A phenylalanine, flanked by a tyrosine and several aliphatic side chains, marks the largely helical site on our target, a phycobilisome protein from Cyanophyceae. The binder is a 71-residue miniprotein. All structures and binding outcomes here are computed, with nothing measured in the lab.

Target sequence: MYRGITMLTQFSKLSLDTDGRYATDTELQFIEDYLESVDVRISTYEKIKANEEAILQEVDAKMHELNKDNCLYKMDEHGQDICRRDRKQAIKYTSAAMVINDLDRLRDGLLIWLQTIVRAVGYERFVRTHYPIIQEVIKQYLTPEEAKFILPAFQLDCTILGA

Starting binder: STEELLEEVEELIEELEEEVKDDDSPLARRIKRIVSKLRNILKRYGPYISEPVLIPLIIILKVAKKLIKNS

Computed backbone of the complex, before any changes:
């Protein structure tokens, strides 16, 4: 599914393929299947949004403890401020990608660009620790069913940024 | 804005409902179900619906509108 067709690509294809003809049951079933998942996707997104500050603070505290006395990576106050901004942005974009079920948009619209910056500033060790911690913290706010929808998106963050 | 997107969703729903109102075709019946599910979603989450939630709903409604117009 992840490798096949994203939601936006599937909807765009359906619009083009049905120009001047009737839609089939299979084509409409794709829309109905997405709608069956929407309640859980919305609940997941809104829980992450509602707990955003608690999530950010917990991630920050865990990273501070893991990197006590710069034992894992060296990062000054300015770098930490930039990473806190990026953390907030990454959580928002990743959650939105889960709602629309479009991980290609997440990869192309954020992750490739952010990966380039990480390599340019040398924060590879930071991101390899940081993004798995975000995933760990966010799971604490979700049911197992909700986690099934968000974790693939955060795993893409980990894979792209940690590469 | 969120208000603009919500207004667009409601407008598309109203247009679709009028288009399929007296249509008993299999396509119209499927579109009636889709619209009914979307109205239930809006009723349940309406006061706090966010922009990322509204985007896929608009896309679904635009696709449905194109399908019924082509029939």
């Amino acid at each position: 599914m992840y490798r096949g067709i994203t939601m936006l690509t599937q909807f765009s294809k359906l619009s083009l393929d049905t120009d001047g003809r009737y839609a089939t049951d299979t084509e409409l079933q794709f829309i109905e299947d997405y709608l069956e998942s929407v309640d859980v996707r919305i609940s997941t997104y809104e829980k992450i949004k509602a707990n955003e500050e608690a999530i950010l603070q917990e991630v920050d505290a865990k990273m501070h403890e893991l990197n006590k006395d710069n034992c894992l990576y060296k990062m000054d106050e300015h770098g930490q401020d930039i990473c806190r901004r990026d953390r907030k942005q990454a959580i928002k974009y990743t959650s939105a990608a889960m709602v629309i079920n479009d991980l290609d948009r997440l990869r192309d619209g954020l992750l490739i660009w952010l990966q380039t910056i990480v390599r340019a500033v040398g924060y590879e060790r930071f991101v390899r620790t940081h993004y798995p911690i975000i995933q760990e913290v966010i799971k604490q706010y979700l049911t197992p069913e909700e986690a099934k929808f968000i974790l693939p998106a955060f795993q893409l963050d980990c894979t792209i940024l940690g590469a | 804005s969120t208000e603009e997107l919500l207004e667009e969703v409601e407008e598309l729903i109203e247009e679709l409902e009028e288009e399929v109102k007296d249509d008993d075709s299999p396509l119209a019946r499927r579109i009636k179900r889709i619209v009914s599910k979307l109205r239930n979603i809006l009723k349940r989450y309406g006061p706090y619906i966010s922009e990322p939630v509204l985007i896929p709903l608009i896309i679904i409604l635009k696709v449905a509108k194109k399908l019924i117009k082509n029939s």

The binder faces the target with its second and third helices. Changes are always to the binder, and each round is compared with the running best, initially the starting design.

## Round 1: Positions 59 and 67

Problem: Binder Ile59 touches target Phe11, and binder Leu67 meets target Thr18 and Ala23. What does p.Ile59Ala/p.Leu67Glu do?

Solution: Computed binding goes up, making this the running best. Ala59 still reaches target Phe11, while Glu67 lies against target Tyr22 and Ala23 and hydrogen-bonds to the latter's backbone. A polar tip may suit this loop, though either change could be responsible.

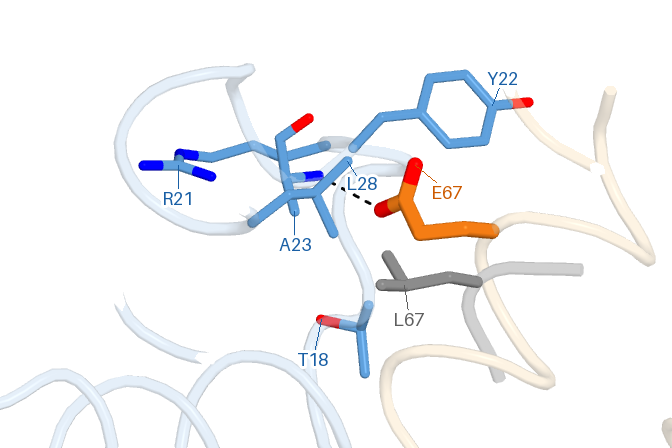
Position 67 changes from Leu (old, gray) to Glu (new, orange) beside target Tyr22 and Ala23 (blue). Throughout, dashed lines are the polar contacts of just the one model drawn; the text follows the consensus of the predictions, so the two can differ.

## Round 2: Positions 45 and 67

Problem: Binder Tyr45 hydrogen-bonds to target Asp39 and touches Ile42, while Glu67 holds the target's Ala23 loop. How does p.Tyr45Arg/p.Glu67Asp fare?

Solution: It ranks far lower. Arg45 forms salt bridges with target Asp39 and Glu46, but the shorter Asp67 loses target Tyr22. New charge pairs may not repay lost packing.

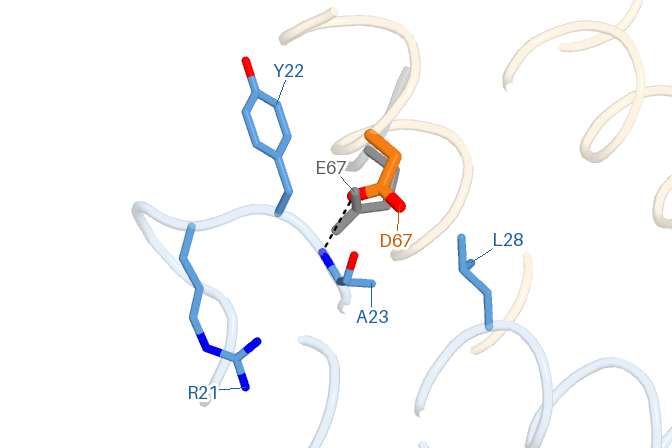
p.Glu67Asp beside target Tyr22 and Ala23.

## Round 3: Positions 53 and 63

Problem: Binder Val53 touches target Ile42 and Val99, and binder Val63 meets target Leu14 and Ile31. What follows from p.Val53His/p.Val63Ile?

Solution: Computed binding drops sharply. Both keep their partners, and His53 adds target Tyr45 and a hydrogen bond to Glu46. A polar ring may sit badly among greasy neighbors, but the contacts give no clear explanation.

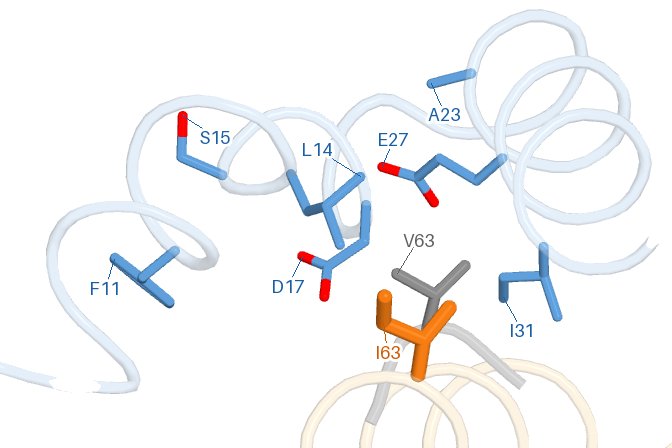
p.Val63Ile near target Leu14 and Ile31.

## Round 4: Positions 34 and 37

Problem: Binder Ile34 rests on target Ile31, Glu32 and Leu35, and binder Lys37 touches target Leu35 and pairs with Glu36. What about p.Ile34Tyr/p.Lys37Tyr?

Solution: The variant is far less likely to bind, by the model, which cannot place it reliably. Two rings may crowd the target helix, and tyrosine cannot form the salt bridge.

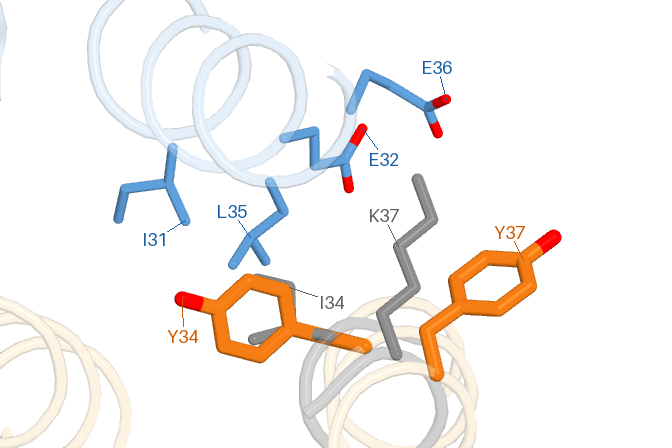
p.Ile34Tyr/p.Lys37Tyr overlaid on the earlier pose, near target Leu35 and Glu36.

## Round 5: Positions 30 and 34

Problem: Binder Arg30 forms salt bridges with target Asp25 and Glu32, one turn from binder Ile34 on target Leu35. How does p.Arg30Ile/p.Ile34Leu compare?

Solution: It is a much poorer predicted binder, with no dependable pose. Removing a positive charge from this acidic patch is a plausible cause, though leucine's shape may also matter.

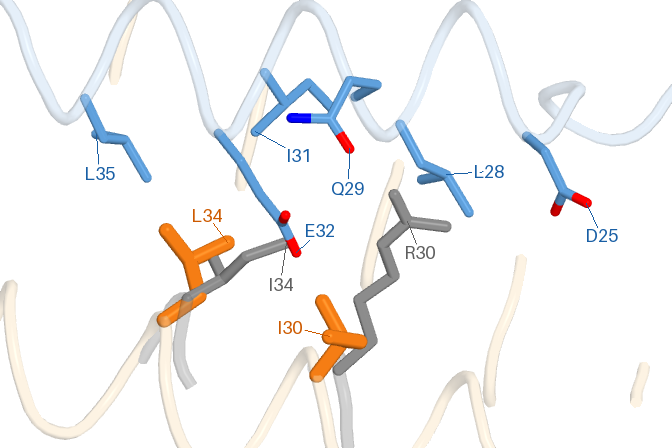
p.Arg30Ile/p.Ile34Leu overlaid on the earlier pose, near target Asp25, Glu32 and Leu35.

## Round 6: Positions 38 and 41

Problem: Binder Leu38 and Ile41 touch target Leu35 and Val38, respectively. What happens with p.Leu38Phe/p.Ile41Pro?

Solution: Computed binding falls steeply, and the pose becomes uncertain. Proline lacks the backbone NH a helix needs, and phenylalanine may be too bulky.

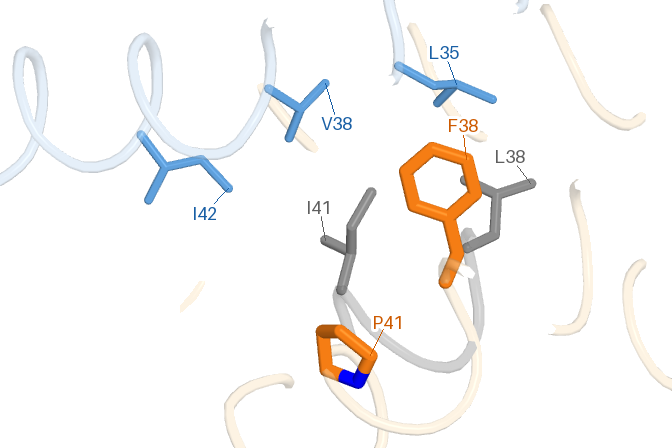
p.Leu38Phe/p.Ile41Pro overlaid on the earlier pose, near target Leu35 and Val38.

## Round 7: Positions 41 and 67

Problem: Binder Ile41 meets target Val38, and binder Glu67 bonds to the target's Ala23 backbone. Where does p.Ile41Phe/p.Glu67Leu land?

Solution: It ranks far lower, without a trustworthy pose. Leucine cannot make that hydrogen bond, and a ring may fit poorly at 41.

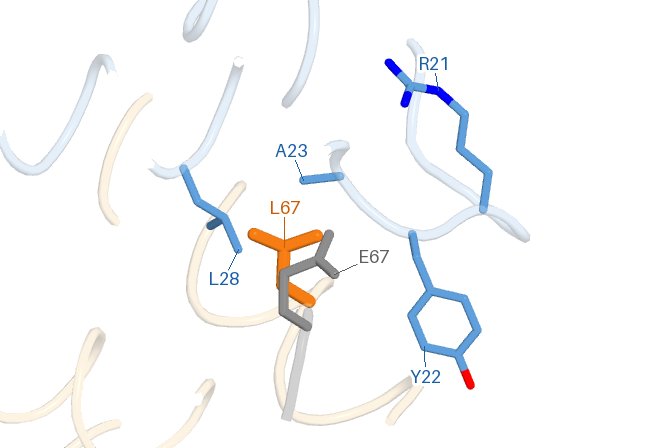
p.Glu67Leu near target Tyr22 and Ala23.

## Round 8: Positions 60 and 66

Problem: Binder Ile60 sits among target Phe11, Ile31, Tyr34 and Leu35, while binder Lys66 has no consistent partner. What does p.Ile60Leu/p.Lys66Arg bring?

Solution: A much weaker binder is expected, and no reliable pose emerges. The hydrophobic cluster may need isoleucine's branching, but the arginine could share the blame.

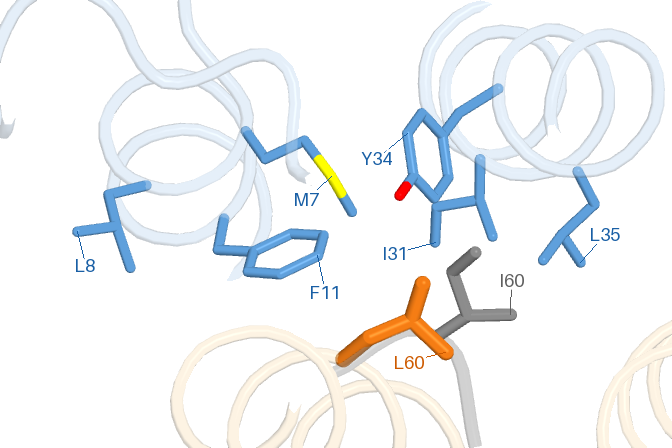
p.Ile60Leu among target Phe11, Ile31, Tyr34 and Leu35.

## Round 9: Positions 44 and 66

Problem: Binder Arg44 pairs with target Asp39, and binder Lys66 lacks a steady contact. How does p.Arg44Leu/p.Lys66Arg perform?

Solution: Computed binding goes far down, leaving the placement in doubt. Leucine cannot balance the aspartate's charge, which may explain part of the loss.

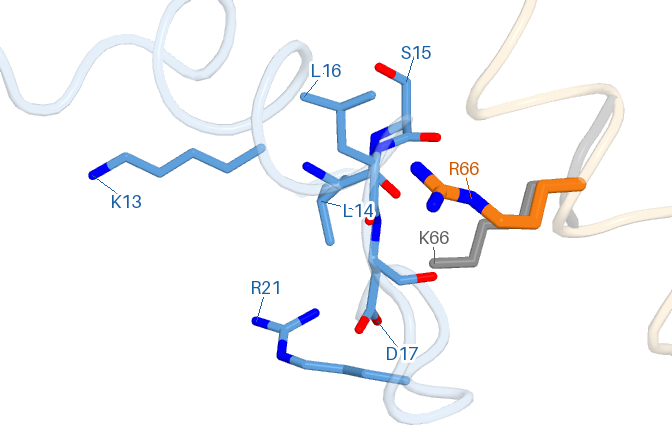
p.Lys66Arg overlaid on the earlier pose, near target Ser15 and Leu16.

## Round 10: Positions 52 and 67

Problem: Binder Pro52 touches target Tyr45, Ala96 and Val99, and binder Glu67 lies against target Tyr22 and Ala23. What comes of p.Pro52Ala/p.Glu67Asp?

Solution: The design ranks far lower. Its pose shifts, with Ala52 only grazing target Leu8, Ile100 and Arg105, although Asp67 keeps the backbone bond. Proline's rigid ring may help seat the start of the third helix.

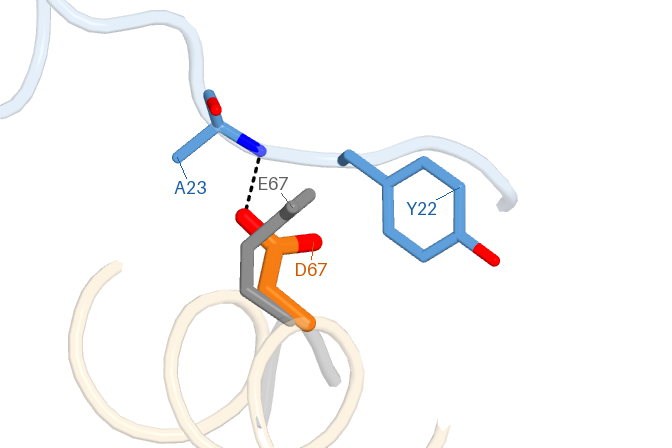
p.Glu67Asp near target Tyr22 and Ala23, with the old binder overlaid on the new pose.

## Round 11: Positions 30 and 66

Problem: Binder Arg30 engages target Asp25, Leu28, Gln29 and Glu32, while binder Lys66 has no regular partner. What is the effect of p.Arg30Tyr/p.Lys66Arg?

Solution: By the model, binding is much less likely. Tyr30 still touches target Leu28 and Glu32 but makes no salt bridges, and Arg66 just brushes target Ser15. Position 30 probably needs charge as well as bulk.

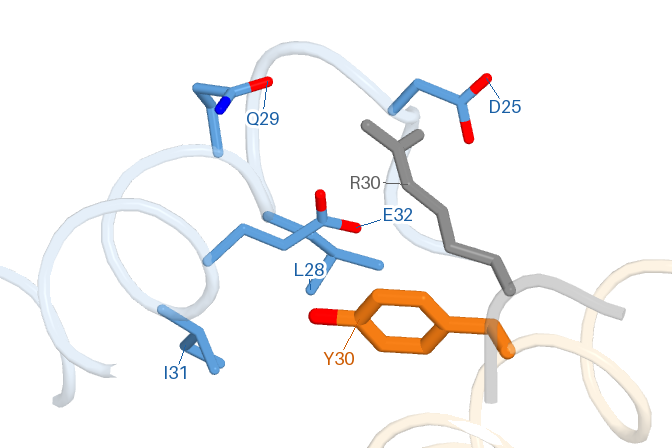
p.Arg30Tyr near target Asp25, Leu28 and Glu32.

## Round 12: Positions 33 and 53

Problem: Binder Arg33 pairs with target Glu32, and binder Val53 touches target Ile42 and Val99. How does p.Arg33Asn/p.Val53Met do?

Solution: Computed binding goes down. Asn33 finds no lasting partner, and Met53 keeps only target Ile42. The missing salt bridge is a likely contributor.

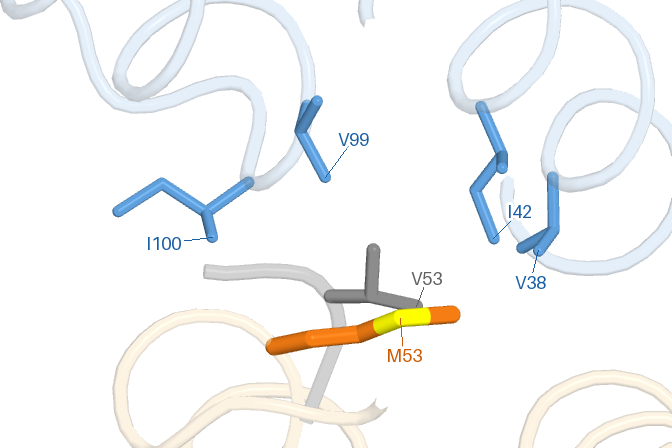
p.Val53Met near target Ile42 and Val99.

## Round 13: Positions 45 and 67

Problem: Binder Tyr45 and Glu67 hydrogen-bond to target Asp39 and Ala23, respectively. What does p.Tyr45Phe/p.Glu67Leu yield?

Solution: This is a poorer predicted binder. Phe45 rests on target Asp39 and Ile42, and Leu67 on target Thr18 and Ala23. Both hydrogen bonds are gone, suggesting that at least one matters.

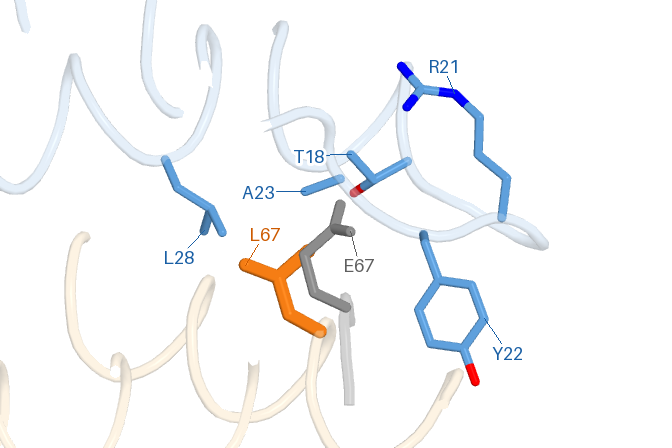
p.Glu67Leu beside target Thr18 and Ala23.

## Round 14: Positions 38 and 53

Problem: Binder Leu38 touches target Leu35, and binder Val53 meets target Ile42 and Val99. What happens under p.Leu38Ala/p.Val53Leu?

Solution: It ranks higher and becomes the running best. Ala38 makes no steady contact, while Leu53 trades target Val99 for Val38, and binder Lys66 gains contacts around target Leu16. Trimming one side chain while extending another may let the helices settle, but neither change is tested alone.

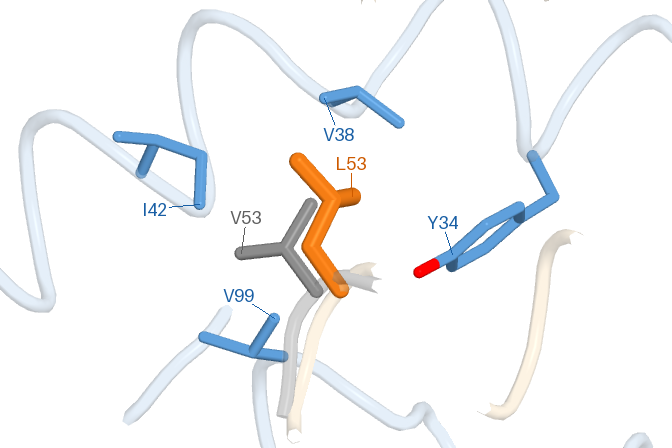
p.Val53Leu near target Val38 and Ile42.

## Round 15: Position 41

Problem: Binder Ile41 leans on target Val38. What does p.Ile41Met do on its own?

Solution: Computed binding drops a long way. Met41 still touches target Val38, but binder Leu53 no longer does. With the proline and phenylalanine variants also faring badly, isoleucine's compact, branched shape seems important.

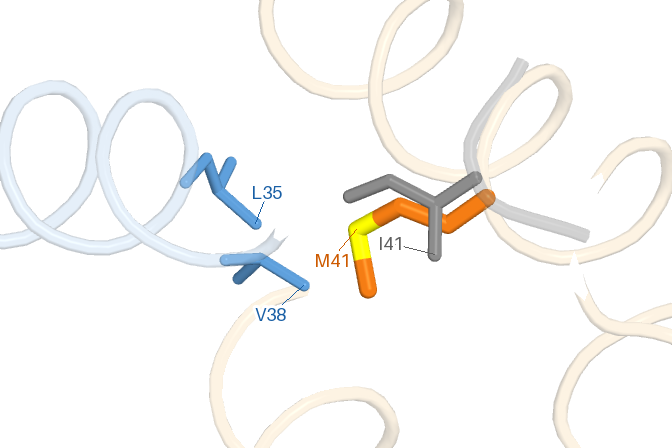
p.Ile41Met near target Leu35 and Val38.

## Round 16: Positions 34 and 66

Problem: Binder Ile34 touches target Ile31, Glu32 and Leu35, and binder Lys66 now bonds to the backbone of target Leu14, Leu16 and Arg21. How does p.Ile34Leu/p.Lys66Arg rank?

Solution: It ranks lower. Leu34 loses target Leu35, while Arg66 bonds to target Leu14 and Asp17 and pairs with Asp19 but gives up lysine's packing. Lost packing at either position may outweigh the new salt bridge.

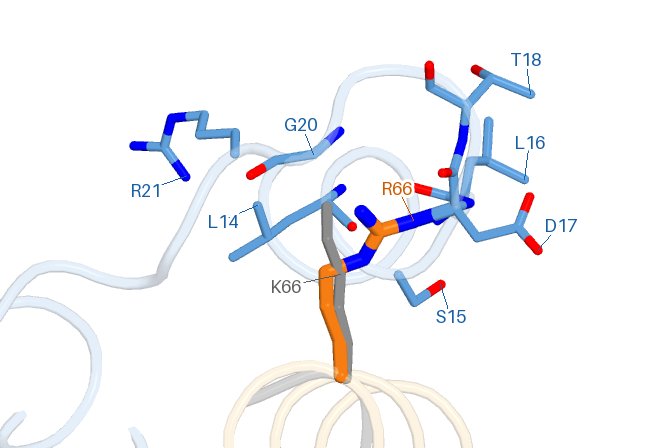
p.Lys66Arg near target Leu14, Leu16 and Asp17.

## Round 17: Position 56

Problem: Binder Pro56 touches target Tyr34 and Ile100. What follows from p.Pro56Val?

Solution: The variant is expected to be a stronger binder and takes over as the running best. Val56 keeps both partners and adds target Thr9 and Phe11, although binder Pro52 and Leu53 shed some contacts. Valine probably fills the hydrophobic patch better, and its backbone NH may steady the helix.

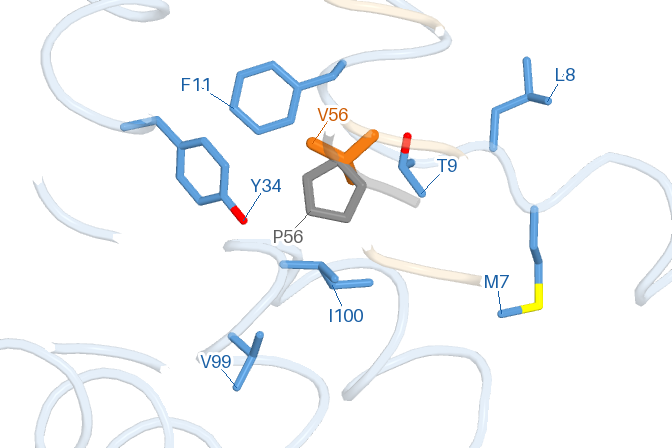
p.Pro56Val among target Thr9, Phe11, Tyr34 and Ile100.

## Round 18: Position 45

Problem: Binder Tyr45 hydrogen-bonds to target Asp39 and covers Ile42. What is the result of p.Tyr45Ser?

Solution: Computed binding plunges. Ser45 has no stable target contact, probably because it lacks the reach and packing surface of tyrosine's ring.

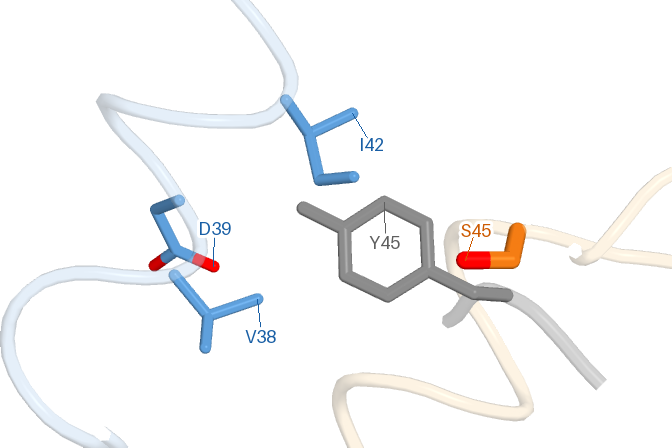
p.Tyr45Ser near target Asp39 and Ile42.

## Round 19: Position 29

Problem: Binder Arg29 makes no consistent contact with the target. What does p.Arg29Glu do?

Solution: Computed binding is about the same, so the running best stands. Glu29 also lacks a partner, which likely explains why reversing the charge matters little.

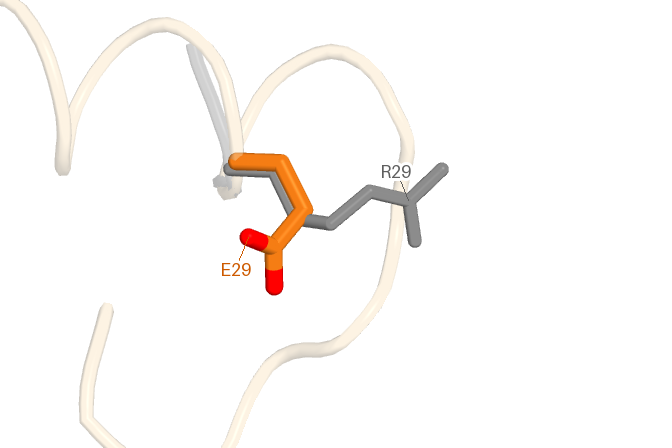
p.Arg29Glu, with no target residue close enough to show.

## What this target wants

The best design overall comes from round 17 and carries p.Leu38Ala/p.Val53Leu/p.Pro56Val/p.Ile59Ala/p.Leu67Glu. It ranks far above the start, with a confidently predicted interface.

Final binder: STEELLEEVEELIEELEEEVKDDDSPLARRIKRIVSKARNILKRYGPYISEPLLIVLIAILKVAKKEIKNS

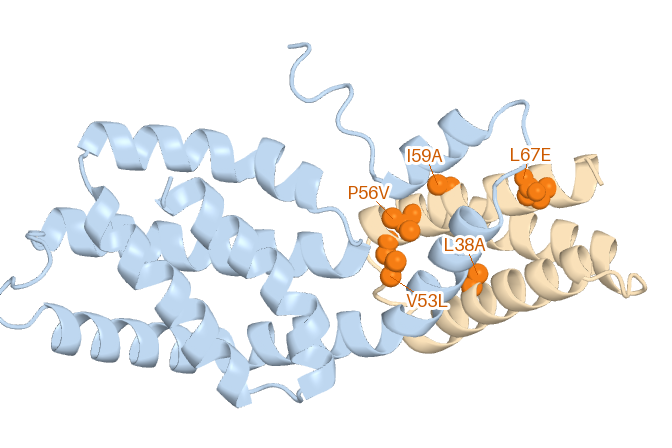
The final complex, with the target pale blue, the binder pale orange and the changed side chains as orange spheres.

The predictions favor branched hydrophobic side chains along the middle of the interface: binder Val56 and Ile60 around target Phe11 and Tyr34, and binder Ile34, Ile41 and Val63 along the target's Ile31 to Val38 helix. Alanine suffices at binder positions 38 and 59.

Along the acidic edge, they favor positive charge, with binder Arg30, Arg33, Lys37 and Arg44 facing target Asp25, Glu32, Glu36 and Asp39. At the ends, they favor long side chains that both pack and hydrogen-bond: binder Tyr45 at target Asp39, and binder Glu67 at the target's Ala23 backbone.

The clearest things to avoid, by the model, are methionine at binder position 41 and serine at 45. Paired changes also warn against removing the interface arginines, putting rings on the second helix's packing face, or replacing binder Pro52 or Lys66, though those rounds cannot separate the causes.